# Recognition of a DUF4404 domain by a helical minibinder

The site on this DUF4404 domain-containing protein from Verrucomicrobiota posed a mixed chemical problem. Its helices presented a long, largely nonpolar surface, with arginines toward one end and glutamates toward the other. A partner had to cover the hydrocarbon while accommodating both kinds of charge.

Target sequence: MIEDRIQQIEARLKESARIPGPAREELLSLLAALKAEVGTLDRKHEEDARSIAGFVDASAHEATRAEKQPKLAEAALNGLTASVESFEASHPKLAEVVNQIAVRLSNMGL

The starting design was a 77-residue minibinder, with most of its contacts on its second helix and a few on the first helix and connecting loop.

Starting sequence: SEAEIKREEIEMLEELLEIMKKASKKVIKILKENGFSPEDIKRVERMMKFEIVLLKLEILVLHDEVDEEEEEEEEEQ

All structures and binding effects described here were computed rather than measured. A script chose the substitutions, and each mutant was made from, and compared with, the best design so far, called the template. Substituted positions always belong to the binder.

1. With L to I at position 54, the predicted strength of binding was about the same. On the binder's second helix, L54 had rested against target R5, whereas isoleucine met target I2 and I6. The isomers apparently traded one packing arrangement for another of similar value, and the template kept leucine.

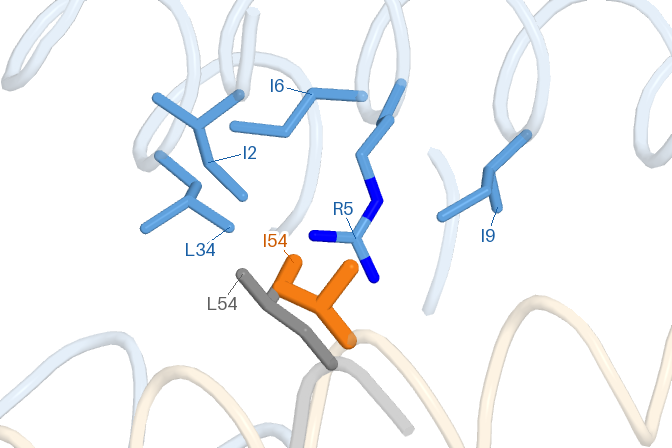
L to I at position 54 near target I2, R5 and I6, with the old side chain gray, the new one orange and target residues blue. In every panel, a dashed line is a polar contact in that particular model; only those that persist from model to model count as bonds in the text.

2. As a variant of the template, R to K at position 43 was predicted to be a far weaker binder. R43, early in the second helix, had lain against target E85 and E88, but the mutant yielded no reliable bound structure. Since lysine preserved the charge, arginine's reach or its flat guanidinium group may have mattered. The template was retained.

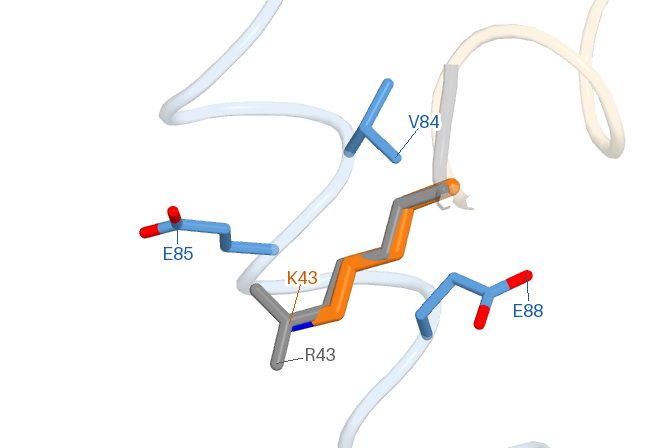
R to K at position 43, with target V84, E85 and E88.

3. When M to I at position 47, V to Y at 61 and E to K at 71 were introduced, the computed verdict was severe impairment. Binder M47 had fitted against target I52, V84 and F87, binder V61 against target R12 and L13, and binder E71 had paired with target R18. Branching, bulk or charge reversal could each explain why no dependable complex emerged. None was kept.

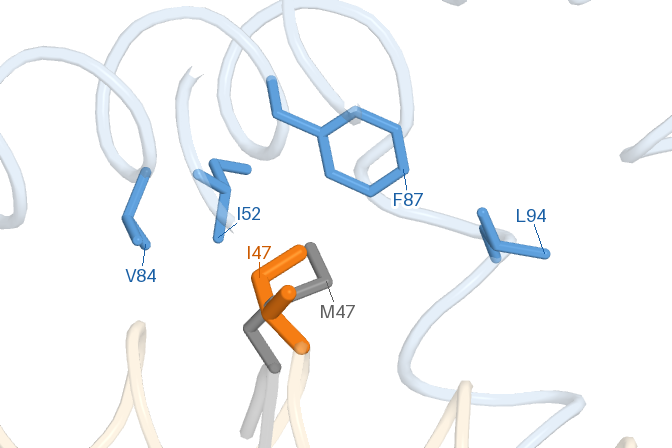
M to I at position 47, with target I52, V84, F87 and L94.

4. For predicted binding, F to Y at position 50 with E to Q at 51 was very harmful. Binder F50 had sat among target I2, L34, L94 and V98, while binder E51 formed a salt bridge with target R5. Placing a hydroxyl among hydrocarbons and neutralizing an ion pair were both plausible costs. The mutant's placement was uncertain, and it was discarded.

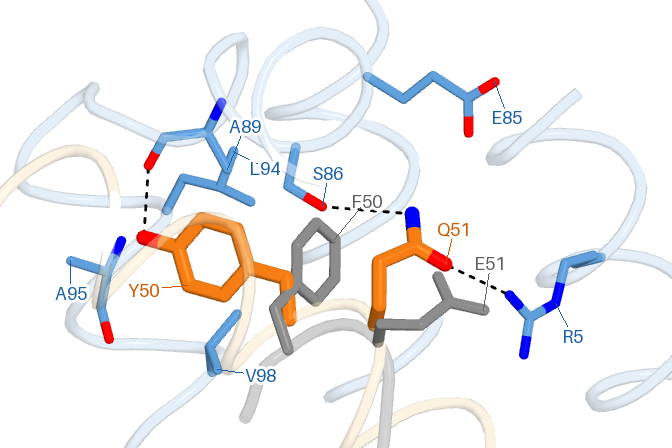
F to Y at position 50 and E to Q at 51, with target residues including R5, L94 and V98.

5. The mutant combining E to R at position 51, L to V at 57 and E to Q at 58 behaved in the model as a badly compromised binder. Both binder glutamates had paired with target R5, and binder L57 had reached target I9, I101 and L105. The substitutions removed those acids, added a potentially repulsive cation and shortened a nonpolar side chain. No credible complex remained to apportion blame, and the template stood.

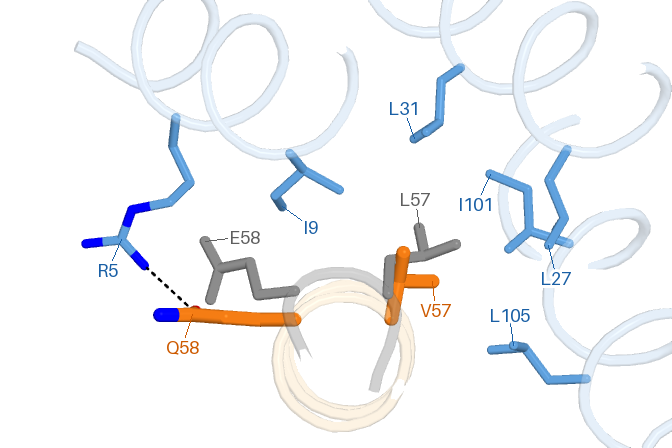
L to V at position 57 and E to Q at 58, with target residues including R5, I9, I101 and L105.

6. Predicted binding after R to K at position 46 and D to K at 64 was far worse than the template's. Binder R46 had formed a salt bridge with target E88. Binder D64 had hydrogen-bonded to target S16 and the backbone of A17 and R18, in a loop. Lysine cannot accept such bonds and would bring positive charge near target R18, although either substitution might have caused the failure to dock convincingly. Both were dropped.

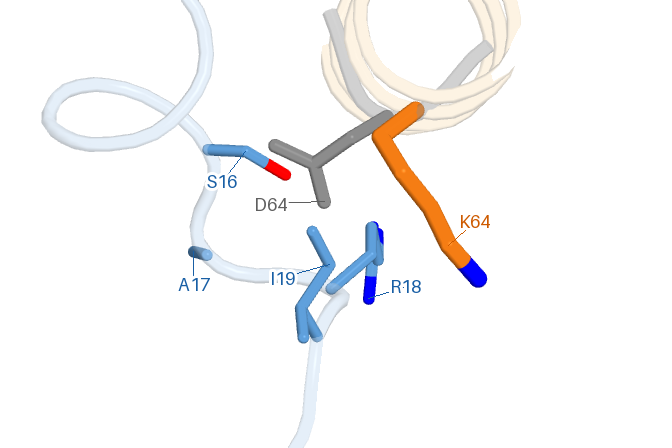
D to K at position 64, with target S16, A17, R18 and I19.

7. With D to T at position 40, R to V at 43 and D to K at 67, computed binding strength fell sharply. Binder D40 had touched target T81 near the like charge of E85, so neutralizing it might have helped. However, the mutant also removed binder R43 from the target's glutamates and reversed a charge paired with target R18. It gave no trustworthy complex and was set aside.

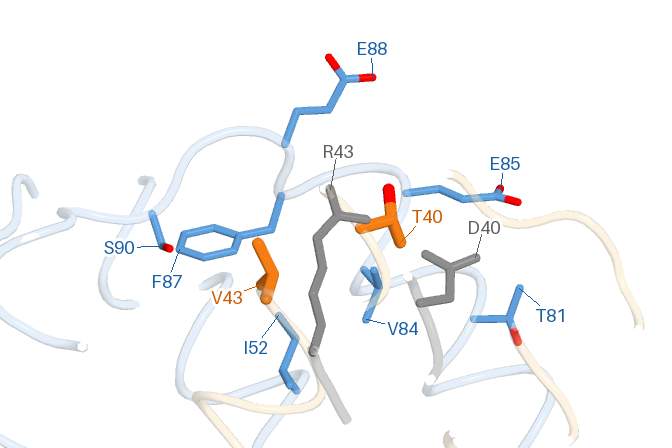
R to V at position 43 and D to T at 40, with target residues including T81, E85 and E88.

8. As a variant of the template, the mutant with V to M at position 44, E to R at 51 and L to F at 62 was a much weaker binder in the prediction. Binder V44 had contacted target L80, and binder L62 had only grazed target R12. Charge reversal beside target R5, shared with mutant 5, was a reasonable suspect, but the enlarged side chains could also have contributed. The binding mode was unresolved, and nothing was retained.

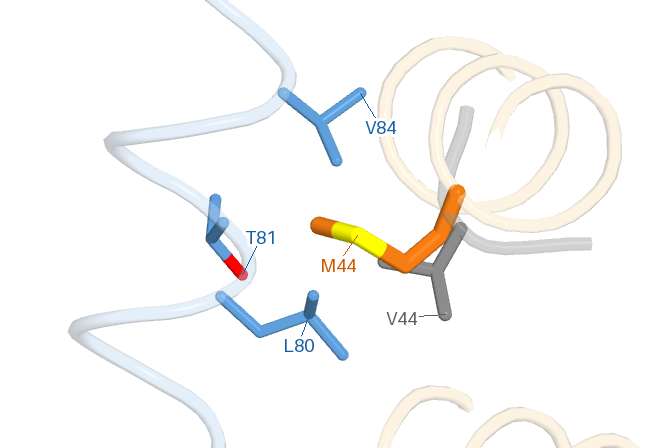
V to M at position 44, with target L80, T81 and V84.

9. When A to L at position 23 was introduced, the predicted verdict was improvement. Alanine, on the binder's first helix, had made no consistent contact, whereas leucine reached target V56. The longer side chain probably buried nonpolar surface that a methyl group could not cover. This mutant became the template.

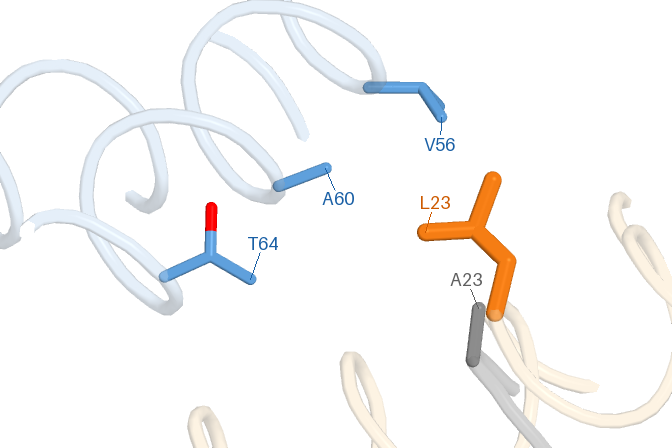
A to L at position 23, with target V56, A60 and T64.

10. For computed binding, N to F at position 34 with F to Y at 36 was beneficial. At the end of the binder's first helix, N34 had touched target L77, and phenylalanine extended this contact to A73 and E74. In the binder's loop, Y36 preserved the packing on target L77, N78 and T81 and added hydrogen bonds to N78 and the backbone of E74 and N78. Elsewhere, binder L23 gained target A60, while binder V44 lost target V84. Broader packing and a hydroxyl with polar partners could both have helped, and both substitutions entered the template.

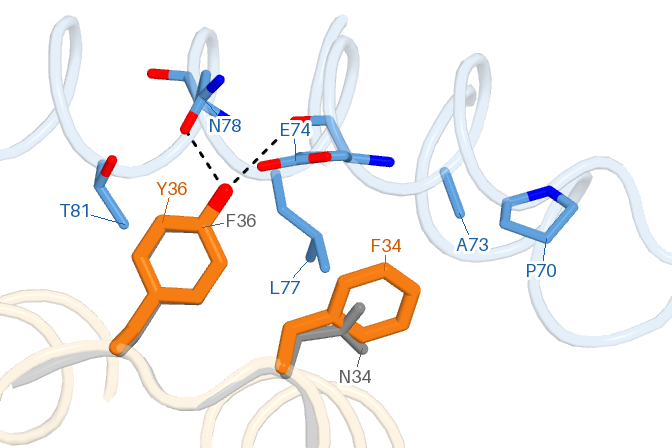
F to Y at position 36 and N to F at 34, with target A73, E74, L77, N78 and T81.

11. The mutant with R to D at position 43 behaved as a severely compromised binder in the model. In the template, R43 lay against target E85 and formed a salt bridge with E88. Aspartate would have faced these acids with a like charge, and no reliable complex was found. Given the earlier lysine result, both charge and side-chain geometry seemed to matter, and arginine stayed.

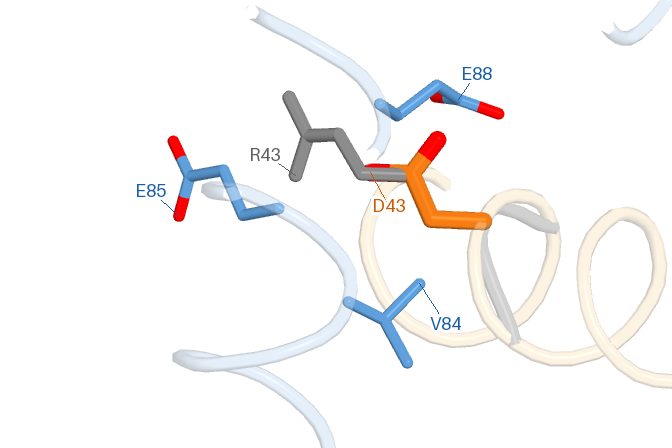
R to D at position 43, laid onto the template's pose, with target V84, E85 and E88.

12. Computed binding after L to N at position 57 and E to Q at 71 was far below the template's. Asparagine put an amide where binder L57 had met target I9, I101 and L105, and glutamine neutralized a partner of target R18. Burying an unpaired amide is costly, but the uncertain structure could not separate the effects. The template was unchanged.

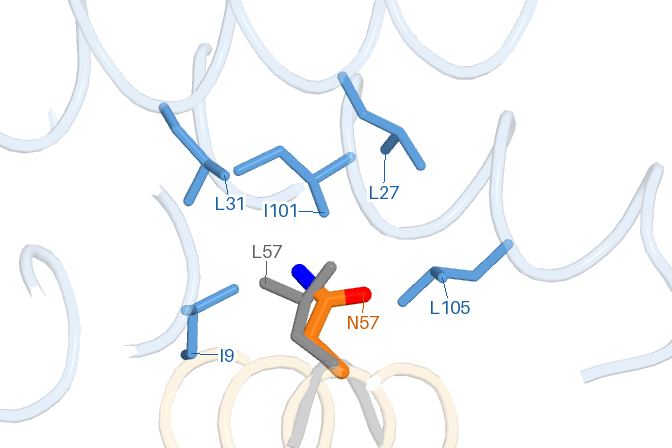
L to N at position 57, laid onto the template's pose, with target residues including I9, I101 and L105.

13. With L to N at position 57 and E to A at 65, predicted binding strength dropped steeply. Alanine removed binder E65's salt bridge with target R12, and again no convincing complex resulted. Mutants 5, 12 and 13 together suggested that position 57 needed a full-sized nonpolar side chain, although each had also lost an ion pair. Neither substitution was kept.

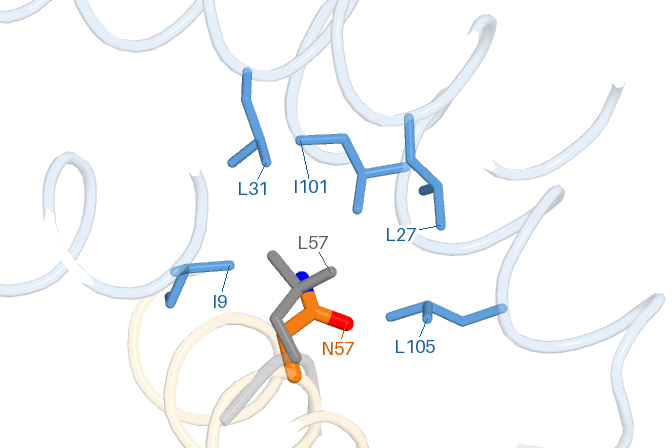
L to N at position 57, laid onto the template's pose, with target I9, L27, L31, I101 and L105.

14. As a variant of the template, F to A at position 34 was a far weaker predicted binder. Alanine lost the ring's contacts with target A73, E74 and L77, and binder Y36 lost its hydrogen bond to the backbone of target E74. The ring thus appeared both to cover the target and to support the nearby tyrosine. This showed its value over alanine, though not its exact share of mutant 10's gain over asparagine. Phenylalanine remained.

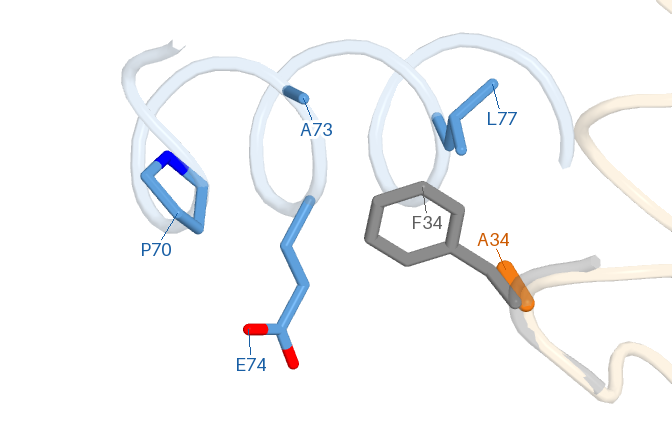
F to A at position 34, with target P70, A73, E74 and L77.

15. When F to I at position 50 and L to E at 62 were introduced, the modelled verdict was heavy impairment. Binder F50 had contacted target I2, L34, F87, L94 and V98, whereas binder L62 merely brushed target R12. A poorly filled pocket was therefore the likelier cause, though no dependable structure confirmed it. The mutant was discarded.

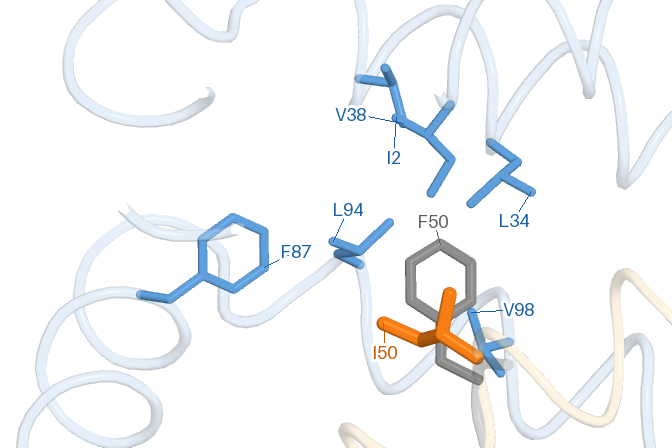
F to I at position 50, with target residues including I2, L34, F87, L94 and V98.

16. For predicted binding, the combination of R to K at position 46, M to L at 47 and V to I at 61 was very harmful. All were conservative, and the old contacts did not readily explain the lack of a credible complex. Lysine may have paired less well with target E88, or branched leucine fitted less well than flexible methionine against target I52, V84 and F87. Isoleucine may also have crowded target R12 and L13. The template stood.

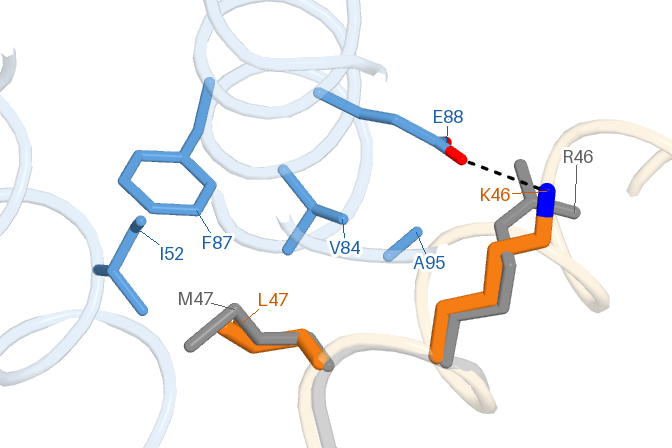
M to L at position 47 and R to K at 46, with target I52, V84, F87, E88 and A95.

17. The mutant with E to Y at position 58, L to K at 60 and E to S at 68 behaved computationally as a greatly compromised binder. Binder E58 had paired with target R5, binder L60 had nestled against target I19, M108 and L110, and binder E68 had been marginal. Losing a salt bridge and charging a nonpolar contact probably outweighed the peripheral change. The mutant could not be placed reliably and was dropped.

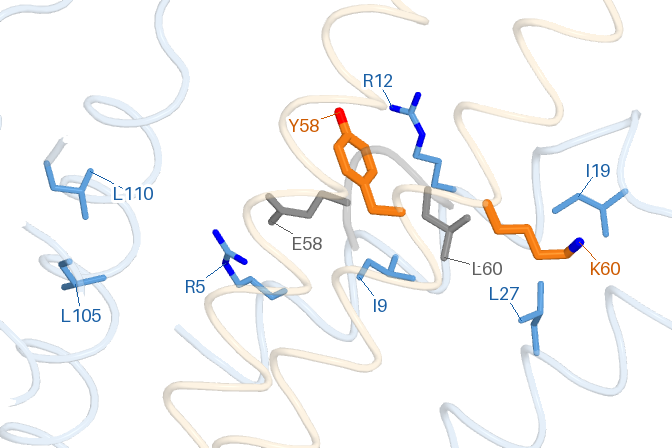
L to K at position 60 and E to Y at 58, with target residues including R5, I19 and L110.

18. Predicted binding after V to Q at position 44, E to K at 65 and E to W at 68 was much worse than the template's. Glutamine brought polarity to the contact with target L80, lysine reversed the charge paired with target R12, and tryptophan added bulk near target A17 and R18. Any of these might have accounted for the ill-defined complex, and none was adopted.

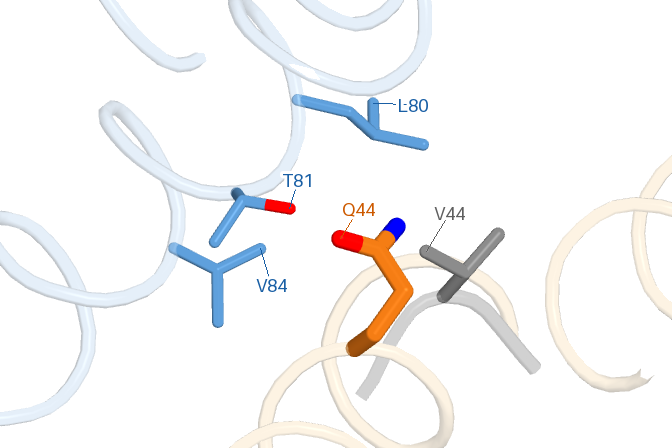
V to Q at position 44, with target L80, T81 and V84.

19. With L to I at position 55, D to S at 64 and D to E at 67, the predicted strength of binding grew. Binder residue 55 only skimmed target R5 in either form. Binder S64 kept the hydrogen bond to target S16 and the contact with I19, but gave up aspartate's contacts with R18. Binder E67 formed a salt bridge with target R18, which D67 had only touched in this template. Binder E68 gained a hydrogen bond to the backbone of target A17, while binder E65 lost some packing on target R12. A small polar residue and a longer acid may together have suited the target's loop, and all three substitutions were kept.

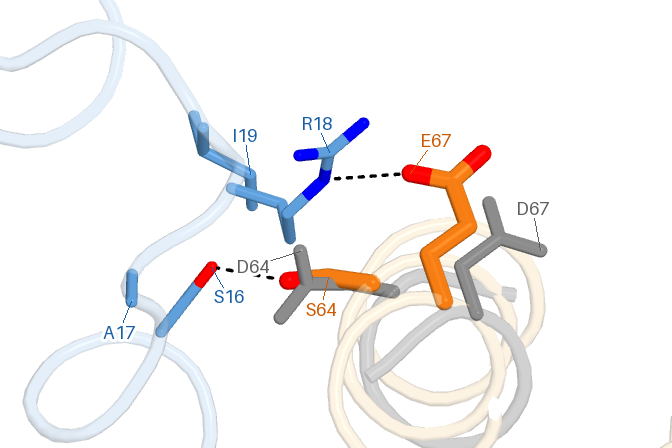
D to S at position 64 and D to E at 67, with target S16, A17, R18 and I19.

Mutant 19 was the best design overall, with a confidently modelled interface and far better predicted binding than the starting design. It carried L23, F34, Y36, I55, S64 and E67.

Final sequence: SEAEIKREEIEMLEELLEIMKKLSKKVIKILKEFGYSPEDIKRVERMMKFEIVLIKLEILVLHSEVEEEEEEEEEEQ

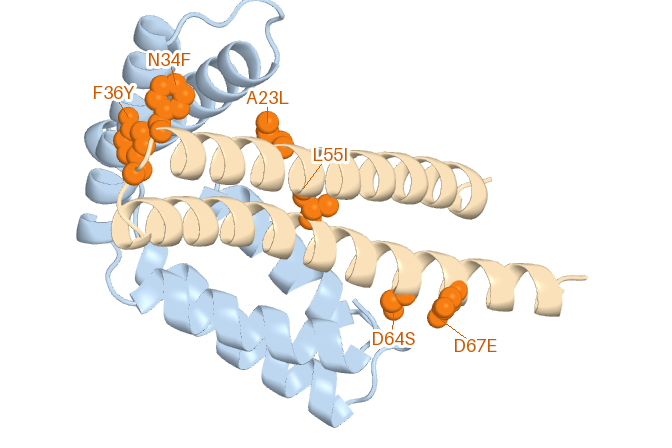
The final complex, with the target pale blue, the binder pale orange and side chains that differ from the start as orange spheres.

The predictions favored a nonpolar core on the binder's second helix: M47 against target I52, V84 and F87, F50 among target I2, L34, L94 and V98, and L57 and L60 along the target's I9, I19 and C-terminal residues. Mutants that reshaped these side chains or made them polar fared badly, though always with other substitutions present. Binder position 54 accepted leucine or isoleucine. On the first helix and loop, the models favored leucine at 23 against target V56, phenylalanine at 34 over target A73, E74 and L77, and tyrosine at 36 hydrogen-bonded to target N78.

Around this core, the predictions favored complementary charge: binder arginines at 43 and 46 beside target E85 and E88, and binder glutamates at 51 and 58 for target R5, at 65 for R12, and at 67 and 71 for R18. Serine at binder position 64 sufficed to hydrogen-bond with target S16. The clearest changes to avoid, each tested alone, were lysine or aspartate at 43 and alanine at 34. The combined mutants also argued against reversing paired charges or placing polar groups in the core.